User: The target is a cyclase family protein: MCDGPNTKGRTGWRGWLDLPSREARRTDAKWIDLTYPFSSSVPRSAMFAAPQFSYFARMPEKPLNITYMETIVHMGTHVDAPRHFYADGPSMDEIPLERLMGEGAVIRLDKSINEEIGVADLAAASPMIEPGDIVAIDTGWSARWGTPEWNQHPYLSLEAARWLVDRKVKLVAVDTATPDLPFDLRSVDFSFPVHCLLLKDGVLISEQVANLRQLAGKRVEFLFCPLSIEGCDGAPARVLARELTM

The starting design is a 63-residue minibinder: MKSPLDKLSKEDREAARAAAIIIQYYAGDEGSEEFLEAVRIFNRVTPRLTEEEKQRFMFRFVV

Co-folded model of the target and the binder:
């Protein structure tokens, strides 16, 4: 269990963004797994220990395999709770299910090393981003997983993040390490402004989402299934989507 | 004092920033010459920062 709220940290979480009602659509499409396998070799910040796996019990010495796992919860394909940046924000176990699932769009934005995603990119995106959407952004950075270029990723401008909140997007998923500035562009006083802006109004963030290219340009049904870790600021997630056809 | 970073010259702040970035690029390769040199540079240009202040600096460069 993670610790409870840290009242000495950043506060001012504003509640869950009001969203329009949406009629569920049906589809026979196959589910696509948008999740990287979780391992001790996932790309990570140097400050974070690599995920550790060891056996509590192992066959054939015991009749079964039982594994310990020790990990930072913000690694691999995962979801951030508002608690990640707001001491008064909800934790993983307090996220309403409707914020983690539903209809949305996979948009393709062909971006170069360290290139900004601006408001114009989002406003012109195909398919159109609609209120209540989950939006996954395919920048092509899945192809750089485990390479040096992984850290030279595209990012959301602060204005683009504001646009997503104003558009009433409920979850932003990126195929990059983070939606905030890549390392090369950070000042010494960098404050994670995109994270803070999105999470403040309960717009969830999922990072390191895989396999978006095959759904690019489509409206989809998403499932974001993070572990419901009591009191926690984030969790690894199995992320799924399937195409919604007209 | 306004900020711990005001203890450092602009030149030293930029060198610390550059070192922090290299440290992050070599995550998982902490035995490499590049990683070790970046750590030495970081420590050399931040002698007036406490360990807590150094950690707060480095945590601006996590994802």
């Amino acid at each position: 269990m993670c610790d409870g709220p840290n009242t000495k940290g950043r506060t001012g979480w504003r509640g869950w963004l009001d969203l329009p009602s949406r009629e569920a659509r049906r589809t026979d499409a196959k589910w696509i797994d948008l999740t990287y396998p979780f391992s001790s070799s996932v790309p990570r910040s140097a400050m974070f220990a690599a995920p550790q796996f060891s056996y509590f019990a192992r066959m054939p010495e015991k009749p079964l395999n039982i594994t310990y796992m020790e990990t930072i919860v913000h690694m691999g394909t995962h979801v951030d709770a508002p608690r990640h940046f707001y001491a008064d924000g909800p934790s993983m176990d307090e996220i309403p299910l409707e914020r983690l699932m539903g209809e949305g769009a996979v948009i393709r934005l062909d971006k170069s090393i360290n290139e900004e995603i601006g408001v114009a990119d989002l406003a012109a995106a195909s398919p159109m981003i609609e209120p209540g959407d989950i939006v996954a952004i395919d920048t092509g950075w899945s192809a750089r997983w485990g390479t040096p270029e992984w850290n030279q990723h595209p990012y959301l401008s602060l204005e683009a993040a504001r646009w997503l909140v104003d558009r009433k997007v409920k979850l932003v998923a990126v195929d990059t390490a983070t939606p905030d500035l890549p390392f090369d562009l950070r000042s010494v006083d960098f404050s994670f402004p995109v994270h803070c802006l999105l999470l403040k109004d309960g717009v969830l963030i999922s990072e390191q989402v895989a396999n978006l290219r095959q759904l690019a340009g489509k409206r989809v049904e998403f499932l974001f299934c993070p572990l419901s870790i009591e009191g926690c600021d984030g969790a690894p997630a199995r992320v799924l989507a399937r195409e919604l056809t007209m | 004092m306004k900020s711990p970073l005001d203890k450092l010259s602009k030149e030293d702040r930029e060198a610390a920033r550059a070192a922090a970035i290299i440290i992050q690029y070599y995550a998982g390769d902490e035995g490499s010459e590049e990683f070790l040199e970046a750590v030495r540079i970081f420590n050399r240009v931040t002698p007036r920062l406490t360990e807590e202040e150094k950690q707060r600096f480095m945590f601006r460069f996590v994802v």

Where do they meet?

Reply: Mainly at target residues R44 to F48 and F183 to F192, with N151, Q152, A177 and T178 also involved. The binder uses chiefly its first helix, third helix and C-terminal tail. Every structure and outcome here is a computed prediction, not a laboratory measurement.

User: Is predicted binding preserved in the first trial, Q55M+V63N?

Reply: Preserved and improved, so this becomes the running best. In the third helix, Q55 has no stable partner, whereas M55 rests against target M47. At the tail, N63 keeps valine's contacts and adds a hydrogen bond to target R186. Either the nonpolar packing or the new amide could be responsible.

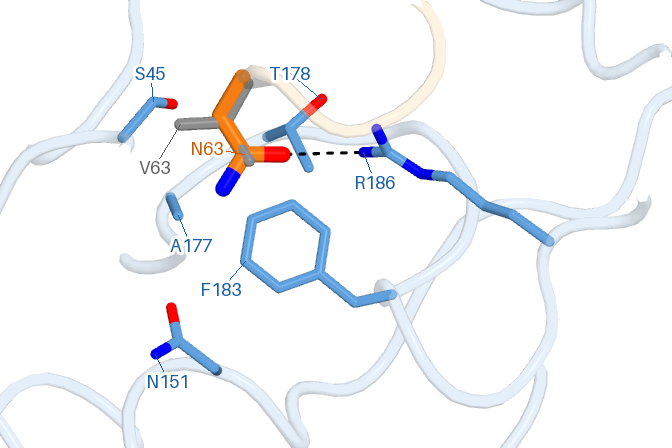
V63N, with the old side chain gray, the new one orange, and target residues including S45, A177, F183 and R186 blue. Throughout, dashed lines are the polar contacts of just the one model drawn; the discussion ignores those that don't recur across predictions.

User: Is predicted binding lower or higher after F57Y+F59W?

Reply: Much lower. The two third-helix phenylalanines lie against target V188 and M47, respectively, and the variant cannot be placed reliably. These nonpolar patches may not accommodate an added hydroxyl or a larger ring.

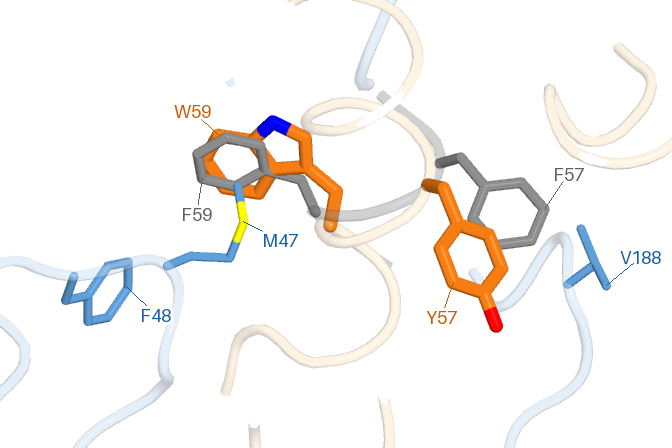
F57Y+F59W beside target M47, F48 and V188.

User: Is R13E+F61Y expected to bind more tightly than the running best?

Reply: No, predicted binding is far weaker. Binder R13 only grazes target V188, while F61 lies against target R186. With no dependable model of the variant, a poorly accommodated tyrosine hydroxyl is only a guess, and the charge reversal could also matter.

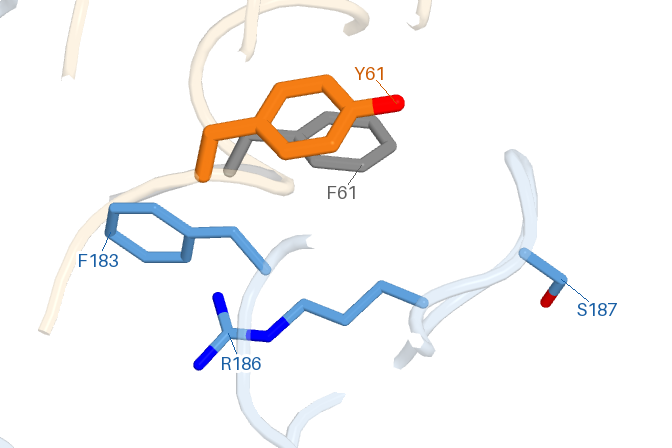
F61Y near target F183, R186 and S187.

User: After R17T+E30D+R60I+V62Y, does predicted binding go down?

Reply: Yes, sharply, and the binder's placement becomes uncertain. In the running best, R17 and R60 hydrogen-bond to the target backbone, E30 forms a salt bridge with target R44, and V62 nestles against target S45, M47 and F48. Shorter side chains may miss those polar partners, while tyrosine may crowd valine's niche.

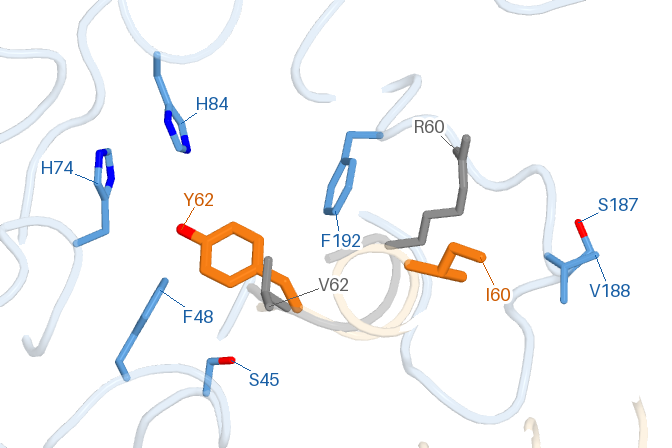
R60I+V62Y among target residues including S45, F48, V188 and F192.

User: Is I21Y+I23Y+F61M+N63T a stronger binder in the predictions?

Reply: No, it is predicted to be much weaker, with no trustworthy arrangement. Binder I21 normally meets target F183, and I23 skims target A46, so tyrosines might overfill that side of the first helix. The trial also removes the ring and amide that contact target R186.

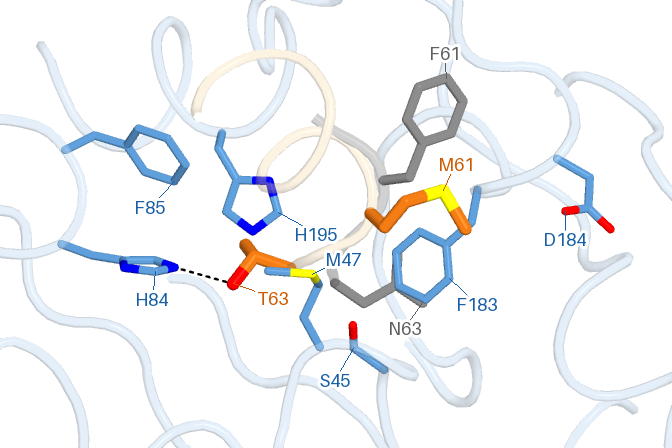
F61M+N63T with target residues including S45, M47, F183 and D184.

User: Does R13I+A27E+E30W+N63W preserve modelled binding?

Reply: No, it is greatly reduced, and the new contacts cannot be read reliably. Binder E30 loses the charge that pairs with target R44. Larger side chains also replace binder A27, beside target A46, and N63, beside target A177 and T178, so crowding is plausible.

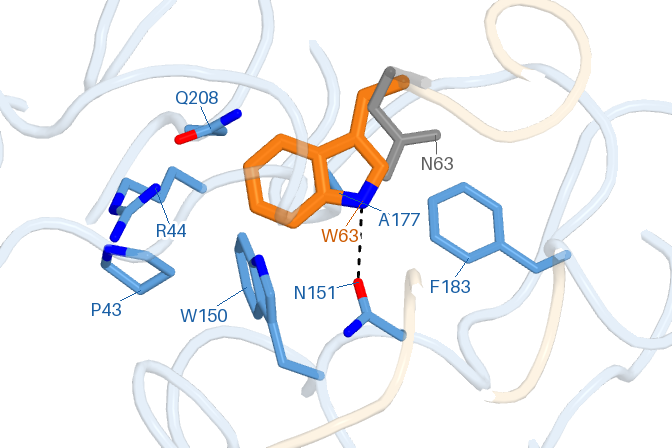
N63W near target residues including R44, W150, N151 and F183.

User: Is predicted binding lower or higher after R13Q+Q24E+V45A+F59L?

Reply: Higher, and all four replacements carry forward. In the first helix, Q13 sits more fully against target V188. E24 keeps the hydrogen bond to the target's A46 backbone and adds one to S45, whose hydroxyl suits a carboxylate. Binder position 45 has no lasting contact either way, and L59 gives up target M47 for a light touch on F192.

Elsewhere, binder I21 gains packing with target D184, and binder Y25 and F61 with target F183, although some contacts disappear, including the tail's backbone bond to target S45. No single replacement can take the credit.

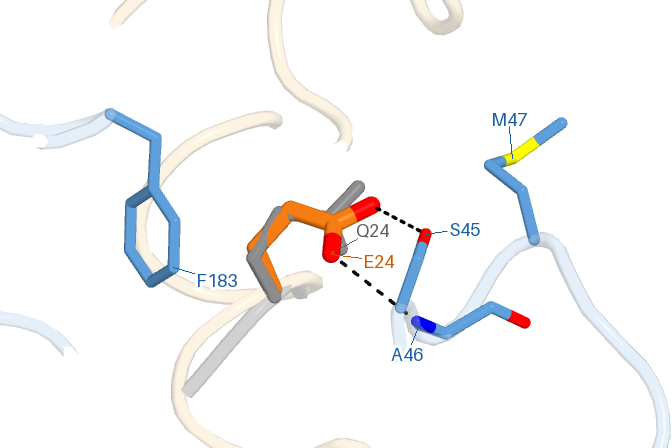
Q24E beside target S45, A46, M47 and F183.

User: Is R17K+M58L+R60I+F61S expected to bind more tightly than this running best?

Reply: No, computed binding is far weaker, without a credible placement. Lysine keeps the charge of binder R17 but may not reproduce its bonds to the backbone of target D184 and R186. The other replacements alter third-helix residues that meet target M47, D189 and F183, and serine probably cannot fill the space of a ring.

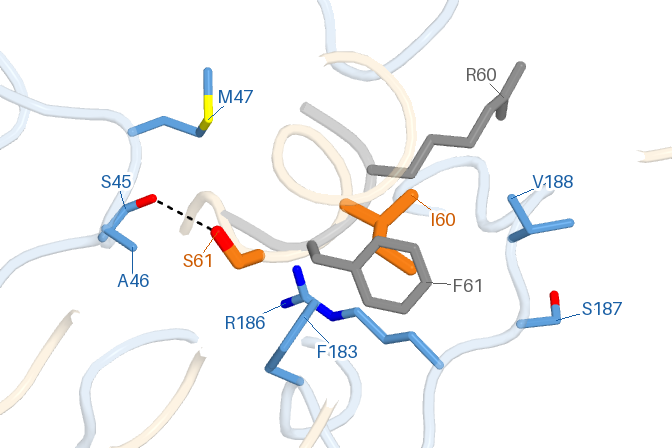
R60I+F61S with target residues including F183, R186 and V188.

User: Does predicted binding drop after E24Q+G28L?

Reply: Yes, it drops. Binder Q24 keeps the bond to the target's A46 backbone but loses the one to S45. In the following loop, L28 leans on target R44, which glycine hardly reaches. Meanwhile, binder I21, Y25 and F61 lose their recently gained packing around target F183 and D184, which may outweigh the additions.

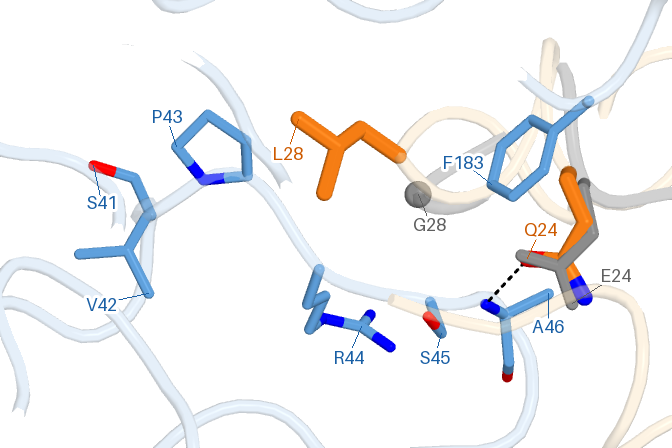
E24Q+G28L near target residues including R44, S45, A46 and F183.

User: Is D29K+R56A predicted to be a stronger binder?

Reply: Yes, stronger, and it becomes the running best. Neither binder position, 29 in a loop or 56 in the third helix, holds a target contact before or after. The contacts do not explain this gain.

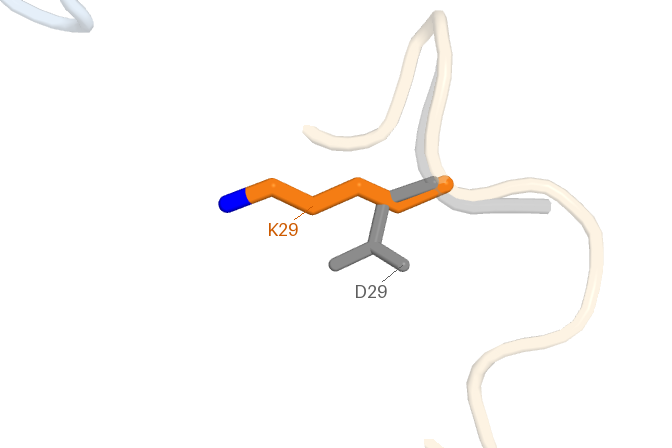
D29K, with no target residue close enough to draw.

User: Is computed binding preserved with R60Q+N63K?

Reply: No, it is reduced. Binder Q60 keeps arginine's contacts and adds a bond to the target's V188 backbone. K63 reaches target R44, S45, N151 and F183, but gives up asparagine's packing with target A177 and T178 and its bond to R186. Those original partners may matter more, and lysine's positive charge may sit poorly near the target's arginines, though Q60 could contribute too.

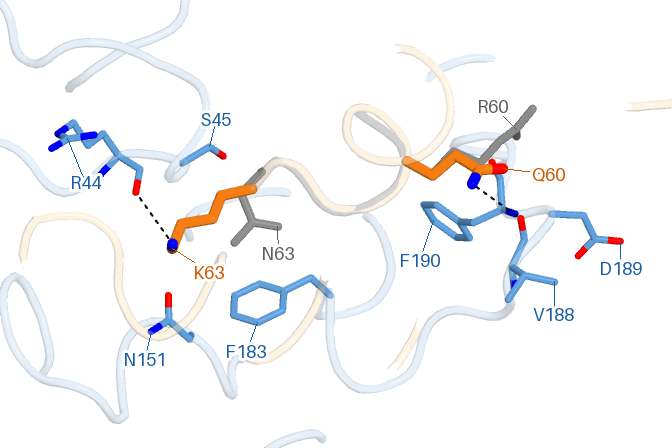
R60Q+N63K among target residues including R44, N151, V188 and D189.

User: Is expected binding lower or higher after E24Q+K29A+V62T+N63S?

Reply: Lower. Binder S63 still touches target A177 but loses T178 and R186, perhaps because serine is too short. T62 keeps valine's contacts while bringing a hydroxyl into a largely nonpolar spot, and A29 has no steady partner. Here Q24 retains the bond to target S45, so that bond does not require glutamate. As in the other E24Q trial, binder I21 loses target D184 and binder F61 loses target F183.

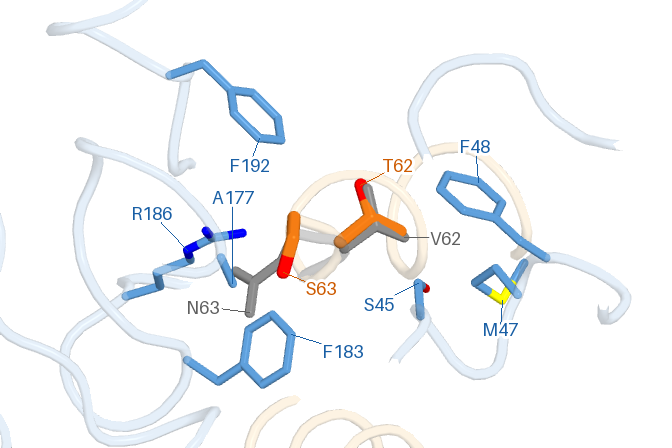
V62T+N63S beside target residues including M47, F48, A177 and R186.

User: Is I21Q+G28K+F61H+N63Y modelled to bind more tightly than the running best?

Reply: No, far more weakly, and no reliable complex emerges. Binder I21 and F61 both cover target F183, whose ring probably suits polar replacements less well. K28 might also repel target R44, and Y63 may be too bulky for the tail's position.

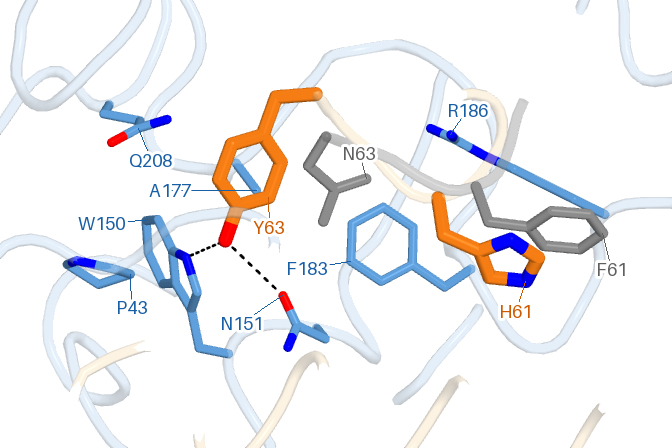
F61H+N63Y near target residues including W150, A177, F183 and R186.

User: After I21T+Y25F+A27V+F35L, does predicted binding fall?

Reply: Yes, steeply. Binder Y25 hydrogen-bonds to target Q152 and D184 and lies against F183, whereas F25, lacking the hydroxyl, merely brushes target P148. T21 keeps isoleucine's partners, V27 adds target R44, and L35 loses a faint contact with target A46. Binder R17 and N63 also lose their bonds to target R186, as does E24 to target S45. The missing hydroxyl is a reasonable suspect, but it is not tested alone.

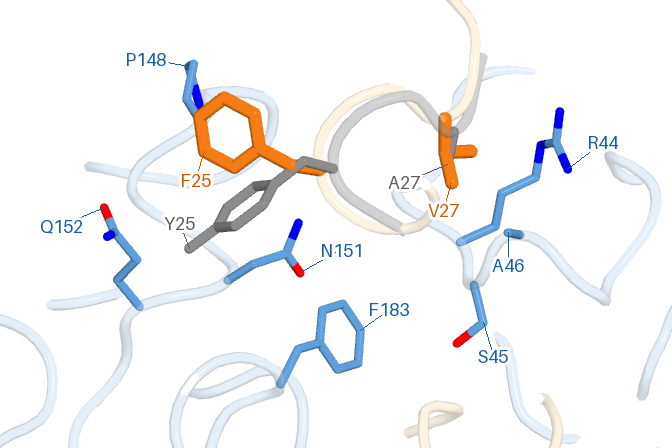
Y25F+A27V with target residues including R44, A46, P148 and Q152.

User: Is Y25F+A27V+L59V+F61K a stronger binder as modelled?

Reply: No, it is modelled as much weaker, and its position is unresolved. It again removes the Y25 hydroxyl, and it swaps the F61 ring for a positive charge beside target R186. Both could hurt, although the smaller changes at binder positions 27 and 59 cannot be excluded.

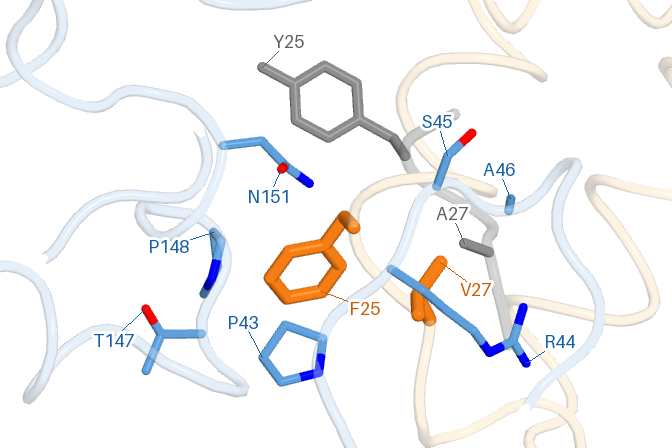
Y25F+A27V near target residues including R44, A46, P148 and N151.

User: Which design is best overall?

Reply: The one combining Q55M+V63N, R13Q+Q24E+V45A+F59L and D29K+R56A. It is predicted to bind far better than the start, with a confidently modelled interface.

Its sequence is: MKSPLDKLSKEDQEAARAAAIIIEYYAGKEGSEEFLEAVRIFNRATPRLTEEEKMAFMLRFVN

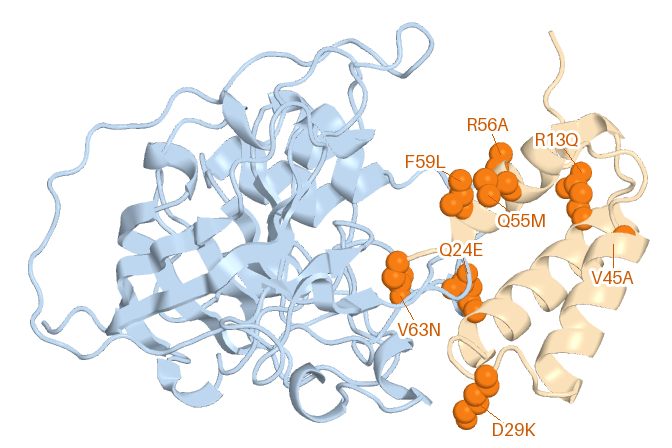
The final complex, with the target pale blue, the binder pale orange and side chains that differ from the start as orange spheres.

User: What does this target want from a binder?

Reply: The predictions favor nonpolar side chains over its hydrophobic patches: binder I21 and F61 on target F183, binder M55 and M58 on target M47, binder F57 on target V188, and a compact V62 by target F48.

Around these, they favor well-placed polar groups: binder R17 and R60 bonding to the target backbone, E24 at target S45 and A46, the Y25 hydroxyl at target Q152 and D184, E30 opposite target R44, and the N63 amide at target R186.

They disfavor designs that replace binder F61, remove the Y25 hydroxyl, put large rings at positions 62 or 63, or trade N63 for serine or lysine. Because every trial combines replacements, each preference for a single position remains an inference.